Target, shikimate kinase: MIYLIGPMASGKSTVGRSLATALSTSFADSDAAVVAHHGTIPEIFAAHGEQHFRDLEVQALSRLRTGVVATGGGAVLREENQQLLSRGTVVYLELSPQGAAERIKADSNRPLLAGDEALTVWASVYEKRRPIYEMLADVHVRVDGKSVLQIVEEILPQLNQL

Starting minibinder, 87 residues: QEETDSEFFARIVRENFPEVVDFLKKNYGPFFKKHGISDDELEEMLRRMAGKSEDSEEAFKRLFSDFDSDDFFELFALLMQLEKKQR

Predicted complex (target, then binder):
């Protein structure tokens, strides 16, 4: 099991899908795994709240047994998930606030963090989570300014050294 | 806790209407345009959502139809910050 962790906009799903292809293994996204059993993300948030989603996220991750898994940015906040992830190989995709702003500006198909307030909140959330990401990481890659291919090529040699 | 996330959002919209409209245009404008939601339609959807109609949950789901969990957590963090500034 290989788990990708890191903040919003770090490319967990995109990198994870490419990494799974390079390793000839399966790819799963934890949000997609929740959706498979519990309805769409907007439906869940419309009818419930954060803690309910976190409970579903724990359940969804616990069912995944093989491949590369992209996790939600806050999945690491639950101790159940920290224990689960530590049994596999954890790849941490580090992204700076400046790198996040650049990626979001370049991606016209996703919600934008265009305002100074939005980027400040993104950074504040990330700074609180950073010690957890660093504690869990077996492989640590800074993704600022890098293509998906460059990131995967940095990950692969480090996986071989484990 | 009695308040769902759509109820929280509707309350923030009701209590801070001009600020929320401006906030969503500034932070999510290209997303709404991609999904065919004009500025006028966005404002109308928010007004309907703030009204205590059963359509508020459907408006919420329509407005944020392609959001993933990280998008929602970022949105709600920003809304909480906006609410604190209005106090």
């Amino acid at each position: 099991m290989i788990y990708l962790i890191g903040p919003m906009a770090s490319g967990k799903s995109t990198v994870g899908r490419s990494l799974a292809t390079a390793l000839s293994t399966s790819f799963a996204d934890s949000d997609a795994a929740v959706v498979a059993h519990h309805g769409t993300i907007p439906e869940i948030f419309a009818a419930h709240g954060e803690q309910h989603f976190r409970d579903l996220e724990v359940q969804a991750l616990s069912r995944l047994r093989t491949g590369v898994v992209a996790t939600g940015g806050g999945a690491v906040l639950r101790e159940e998930n920290q224990q689960l992830l530590s049994r596999g190989t954890v790849v941490y995709l580090e992204l700076s606030p400046q790198g996040a702003a650049e990626r979001i500006k370049a991606d016209s198909n996703r919600p934008l963090l265009a305002g100074d307030e939005a980027l400040t909140v993104w950074a504040s959330v990330y700074e609180k989570r950073r010690p957890i990401y660093e504690m869990l990481a077996d492989v640590h890659v800074r993704v600022d300014g890098k293509s998906v291919l460059q990131i995967v090529e940095e990950i692969l040699p480090q996986l071989n050294q484990l | 806790q009695e308040e769902t996330d759509s109820e929280f959002f509707a309350r923030i919209v009701r209590e801070n209407f001009p600020e929320v409209v401006d906030f969503l245009k500034k932070n999510y404008g290209p997303f709404f345009k991609k999904h065919g939601i004009s500025d006028d339609e966005l404002e109308e959807m928010l007004r309907r959502m703030a009204g205590k109609s059963e359509d508020s949950e459907e408006a919420f789901k329509r407005l944020f139809s392609d959001f993933d969990s990280d998008d929602f957590f970022e949105l709600f963090a920003l809304l909480m910050q906006l609410e604190k500034k209005q106090r």

The site had a hydrophobic patch around target Ile41, Pro42 and Phe45, charged residues such as Lys12, Asp31, Glu50 and Arg54, and a stretch running from Pro111 to Trp122. The binder met it mainly with helix 5, helped by helices 2 and 4 and its N-terminus. All structures and binding effects here were computed, not measured.

In the first design, p.Ser69Asp seemed to hurt predicted binding badly. Binder Ser69, in helix 5, had hydrogen-bonded to target Asp31 and lain against Phe45 and Phe53. The variant could not be placed reliably. Aspartate probably traded a hydroxyl donor for repulsion with Asp31.

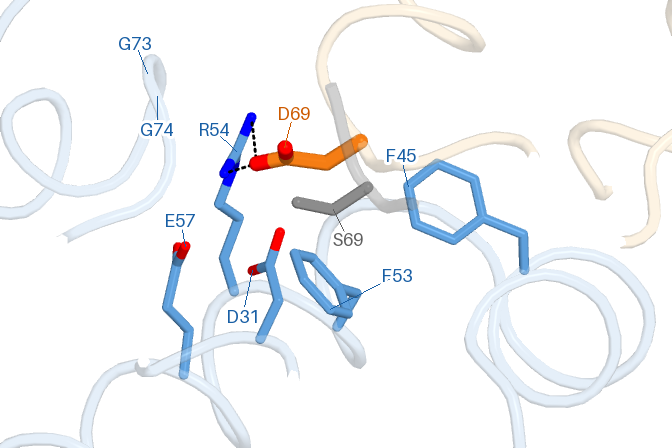
The p.Ser69Asp swap near target Asp31, Phe45 and Phe53, with the old side chain gray, the new one orange and target residues blue. Each close-up shows one of several predicted models, with close polar atoms joined by dashes; the discussion ignores those that don't recur across predictions.

When assessed, p.Phe31Ile + p.Ser69Gly + p.Glu74Arg fell far below the baseline in the model. Binder Phe31, in helix 2, had rested on target Pro111, and Glu74, in helix 5, on Met8, Leu113 and Trp122. No dependable pose emerged. Losing a ring, removing the Ser69 hydroxyl and reversing a charge could each have contributed.

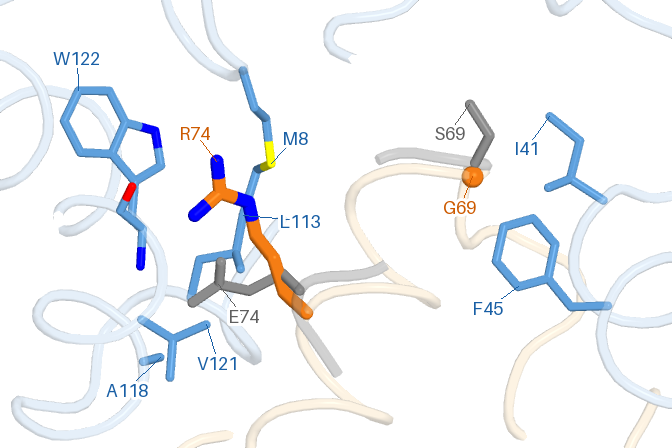
The p.Glu74Arg and p.Ser69Gly swaps, with target Met8, Phe45, Leu113 and Trp122.

With p.Ser56Ala introduced, the complex was predicted to be tighter. Neither side chain at this helix 4 position touched the target consistently, so contacts did not explain the gain. Alanine favors helices more than serine does and may have steadied the binder's fold. This design became the baseline.

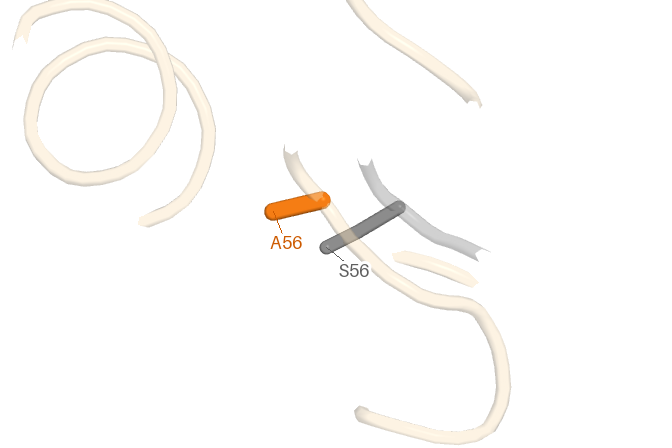
The p.Ser56Ala swap, with no target residue near enough to draw.

The p.Phe73Leu variant showed much poorer predicted binding. The binder's ring, in helix 5, had contacted target Phe45, Glu50, Phe53 and Arg54, whereas leucine met Val125 and Arg129. Binder Ser69 also lost touch with target Phe45. A flat ring can lie against an arginine, and leucine probably had less to offer this partly charged surface.

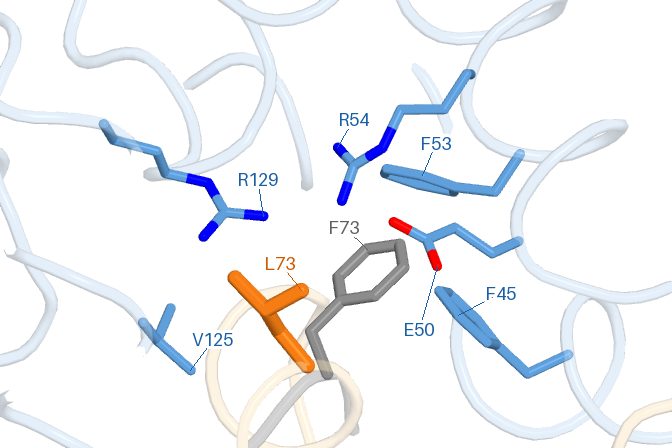
The p.Phe73Leu swap among target Phe45, Glu50, Phe53, Arg54, Val125 and Arg129.

From what the model said, p.Leu78Asn likely diminished binding severely. Binder Leu78, further along helix 5, had nestled against target Glu117, Ala118 and Val121. The variant's position on the target was uncertain. A shorter, polar amide presumably made a poor cover for the nonpolar alanine and valine.

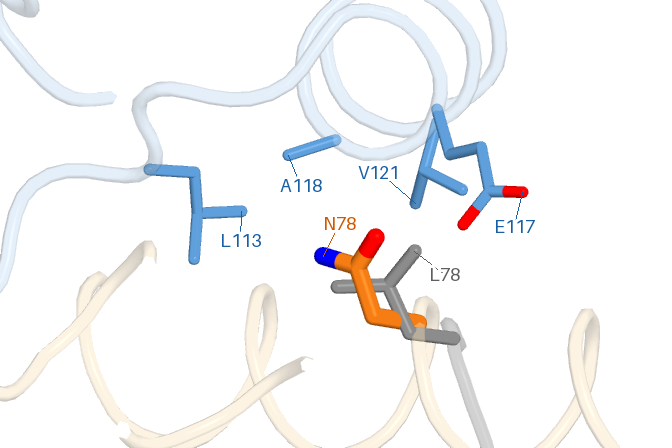
The p.Leu78Asn swap beside target Glu117, Ala118 and Val121.

The p.Phe60Met variant's predicted affinity decreased. Binder Phe60, in helix 4, had covered target Phe45 and Ala46; methionine kept Phe45 but exchanged Ala46 for Pro42. Binder Lys61 gained a salt bridge to target Glu43, while binder Thr4 lost its hold on target Ala46, Ala47 and His48. The flexible chain may have supported this patch less well than a rigid ring.

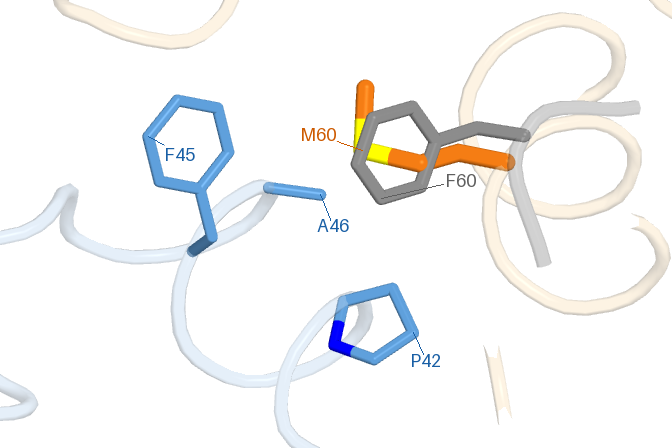
The p.Phe60Met swap against target Pro42, Phe45 and Ala46.

The p.Asp68Tyr + p.Phe76Lys + p.Leu78Met combination seemed to hurt in the prediction. In the loop before helix 5, binder Tyr68 escaped the like charge of target Asp31 but replaced a salt bridge to Arg110 with plain packing. Binder Lys76 paired with target Glu50 where phenylalanine had touched Phe45, and binder Met78 kept Ala118 and Val121 while moving from Glu117 to Leu113. Binder Phe72 also came away from target Ile41 and Pro42. Lost hydrophobic coverage may have outweighed the new ion pair, though no single swap could be blamed.

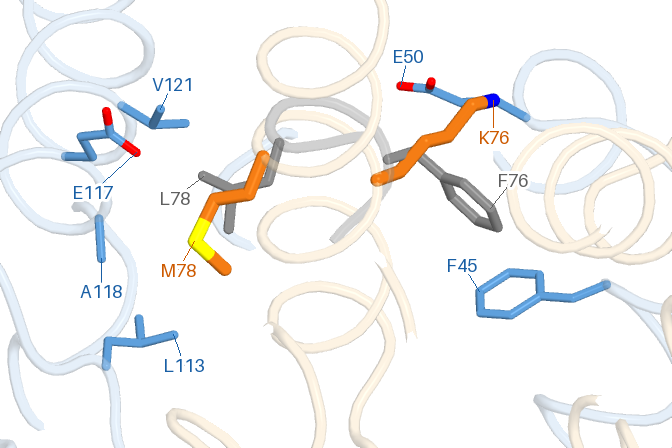
The p.Leu78Met and p.Phe76Lys swaps, with target Phe45, Glu50, Leu113, Ala118 and Val121.

On assessment, p.Thr4Phe outperformed the baseline in the model. Binder Thr4, in the N-terminal loop, had hydrogen-bonded to the backbone of target Ala46 and touched Ala47 and His48. Phenylalanine instead lay against target Glu50, and their backbones formed a hydrogen bond. Binder Glu3 gained bonds to the backbone of target Glu50 and Gln51, while binder Asp5 gave up its contacts with Phe45, His48 and Gly49. The ring apparently favored a new seating for the whole tail, and the swap was kept.

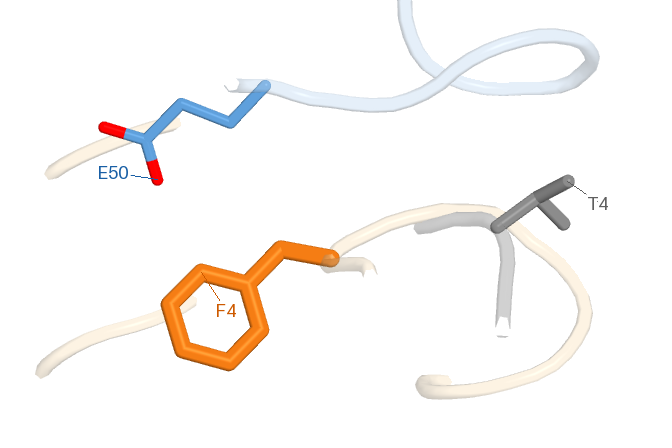
The p.Thr4Phe swap near target Glu50, with the old binder laid onto the new pose.

When p.Phe4Ser was introduced, the modelled complex was weaker. Binder Ser4 left target Glu50 and returned to Ala46, Ala47 and His48, much as threonine had sat. Binder Glu3 lost its new hydrogen bonds. This supported the idea that a bulky side chain at position 4 held the tail in the better arrangement.

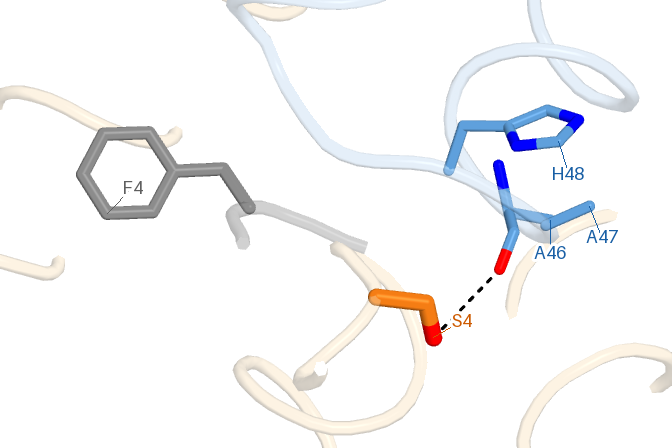
The p.Phe4Ser swap near target Ala46, Ala47 and His48, with the old binder laid onto the new pose.

The p.Phe4Thr + p.Phe72Met + p.Glu74Leu variant showed far poorer computed binding. Binder Thr4 found no lasting partner, and Glu3 again lost its bonds. In helix 5, binder Met72 kept target Pro42 and Phe45 but missed Ile41, which the ring had reached. Binder Leu74 retained target Met8 and Leu113 but traded Trp122 for Val121. Threonine had already been the weaker choice at position 4, and the other swaps may have added to the loss.

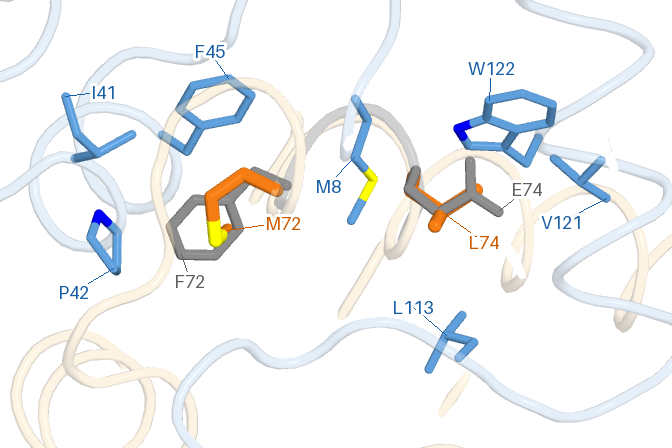
The p.Glu74Leu and p.Phe72Met swaps, with target Met8, Ile41, Pro42, Phe45, Val121 and Trp122.

According to the model, p.Phe60Pro likely weakened binding drastically. The binder's ring on target Phe45 and Ala46 was gone, and no trustworthy complex was found. Proline lacks a backbone NH, so it probably disturbed helix 4 as well.

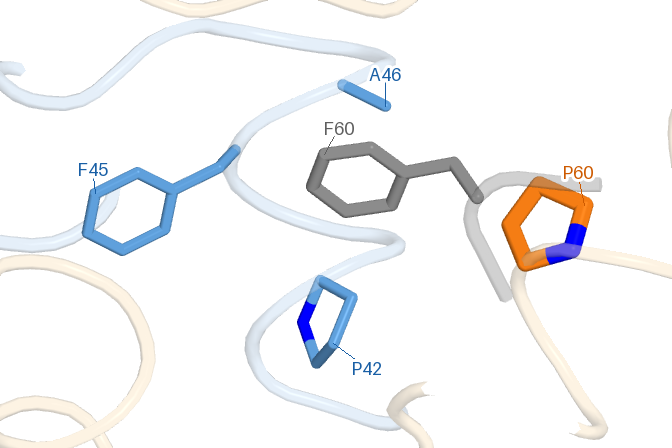
The p.Phe60Pro swap beside target Pro42, Phe45 and Ala46.

The predicted affinity of p.Asp5Met + p.Glu74Asp + p.Leu78Val dropped steeply. Binder Asp5 had only grazed the target by this point, whereas Glu74 had reached Met8, Leu113 and Trp122, and Leu78 had reached Ala118 and Val121. The model settled on no clear pose. Both helix 5 replacements were shorter and less helix-friendly, making them plausible but unproven culprits.

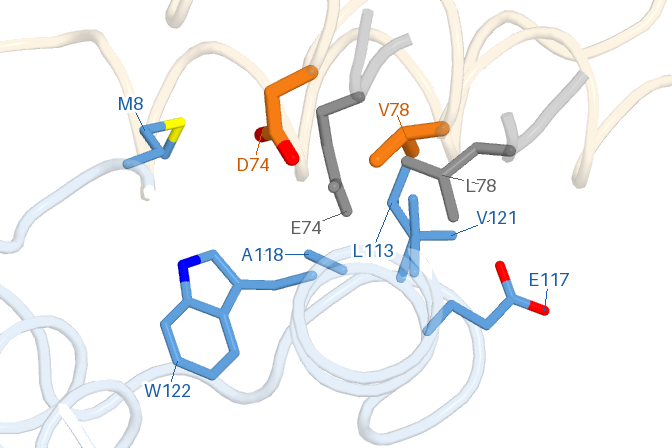
The p.Glu74Asp and p.Leu78Val swaps, with target Met8, Leu113, Ala118, Val121 and Trp122.

The p.Ser6Met + p.Asp66Gly + p.Phe73Glu change seemed to help predicted binding. Binder Met6, in helix 1, still touched target Ala46 but lost serine's hydrogen bonds to it. Binder Gly66 just brushed target Pro42 from a loop that had made no steady contact at that position. Binder Phe73 had by then been lying against target Glu50, Val125 and Arg129; glutamate formed salt bridges with Arg54 and Arg129, despite the nearby negative charge of Glu50. Binder Phe4 also picked up target Phe45, and Phe60 picked up Pro42. Pairing with the arginines was an appealing explanation, but no swap was tested alone. All three entered the baseline.

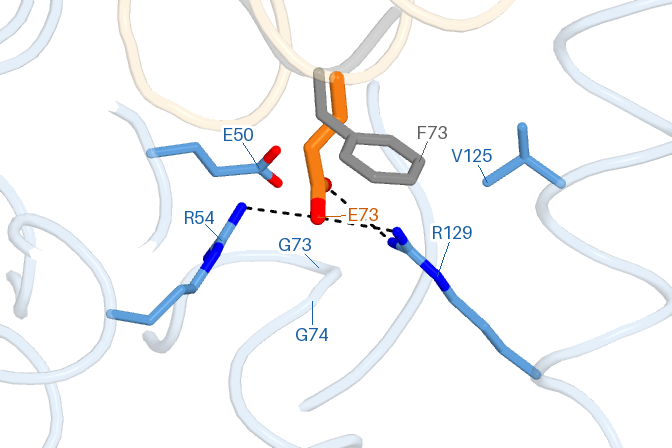
The p.Phe73Glu swap among target Glu50, Arg54, Val125 and Arg129.

Once assessed, p.Phe64Met + p.Phe72Arg + p.Glu74Asn trailed the baseline by a wide margin in the model. Binder Met64, in helix 4, made fuller contact with target Pro42 than phenylalanine had. Binder Arg72 kept target Phe45 and paired with Glu50, but abandoned Ile41 and Pro42 and approached the positive Arg54. Binder Asn74 kept target Met8 while losing Leu112 and Trp122. Poorer coverage of both hydrophobic areas may have been responsible.

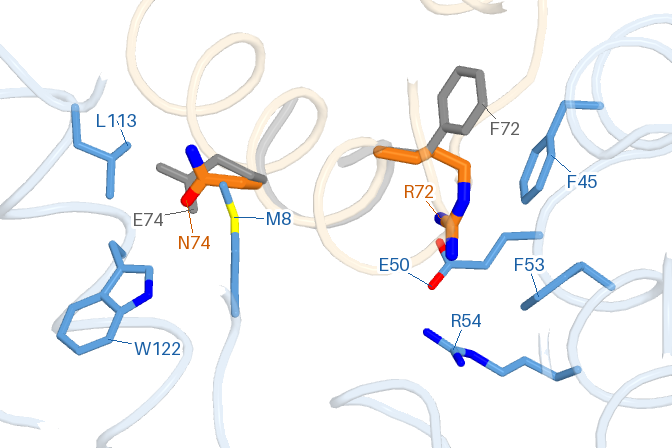
The p.Glu74Asn and p.Phe72Arg swaps, with target Met8, Phe45, Glu50, Arg54 and Trp122.

With p.Phe72Trp in place, the predicted complex was much weaker. Tryptophan touched the same target residues as phenylalanine: Ile41, Pro42 and Phe45. Nearby, binder Phe60 lost target Pro42 and Lys61 gained it. These small shifts did not explain so large a drop, though the bigger ring may have crowded a snug space.

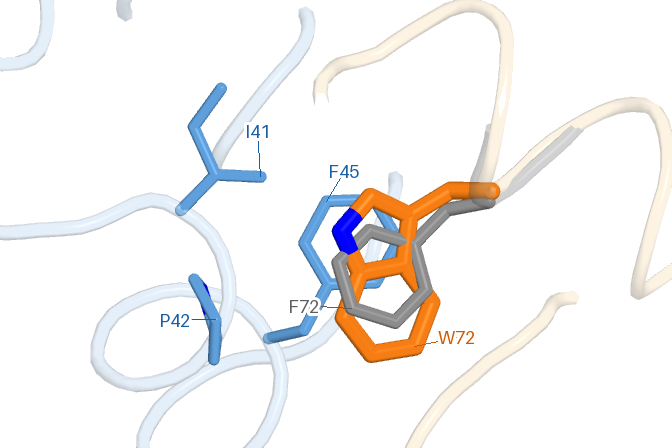
The p.Phe72Trp swap against target Ile41, Pro42 and Phe45.

The best design overall carried p.Thr4Phe + p.Ser6Met + p.Ser56Ala + p.Asp66Gly + p.Phe73Glu. It was predicted to bind far better than the start, with a confidently modelled interface.

Final sequence: QEEFDMEFFARIVRENFPEVVDFLKKNYGPFFKKHGISDDELEEMLRRMAGKSEDAEEAFKRLFSGFDSDDFEELFALLMQLEKKQR

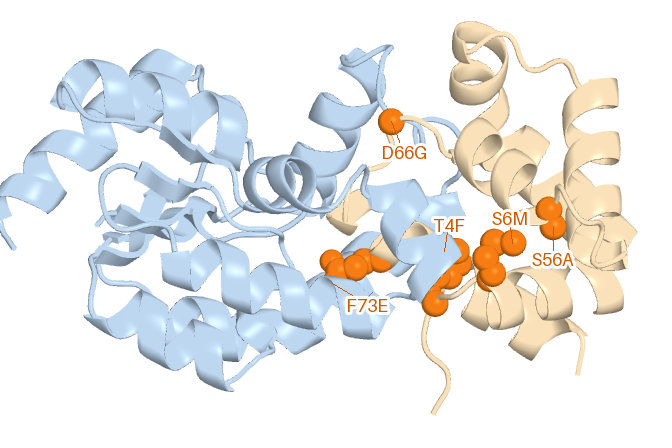
The whole final complex, with the target pale blue, the binder pale orange and side chains that differ from the start as orange spheres.

For this target, the predictions favored phenylalanine at binder positions 60 and 72, over the patch from target Ile41 to Ala46, and at position 4, where it helped seat the tail against target Glu50 and Gln51. Along helix 5, they favored a small hydrogen-bond donor at 69 facing target Asp31 and leucine at 78 against Ala118 and Val121. Glutamate suited 73, between target Arg54 and Arg129, and was worth retaining at 74, beside Met8 and Trp122, although both conclusions rested on combined swaps. Binder Asp70 paired with target Lys12 at the start and the end but was never varied, and Ala56 helped from outside the interface.

The predictions argued against a negative charge at binder position 69, leucine at 73, a polar amide at 78, a larger ring at 72, methionine or proline at 60, and small hydroxyl side chains at 4. They also gave no support to buying a new salt bridge at the cost of coverage on the target's hydrophobic patch.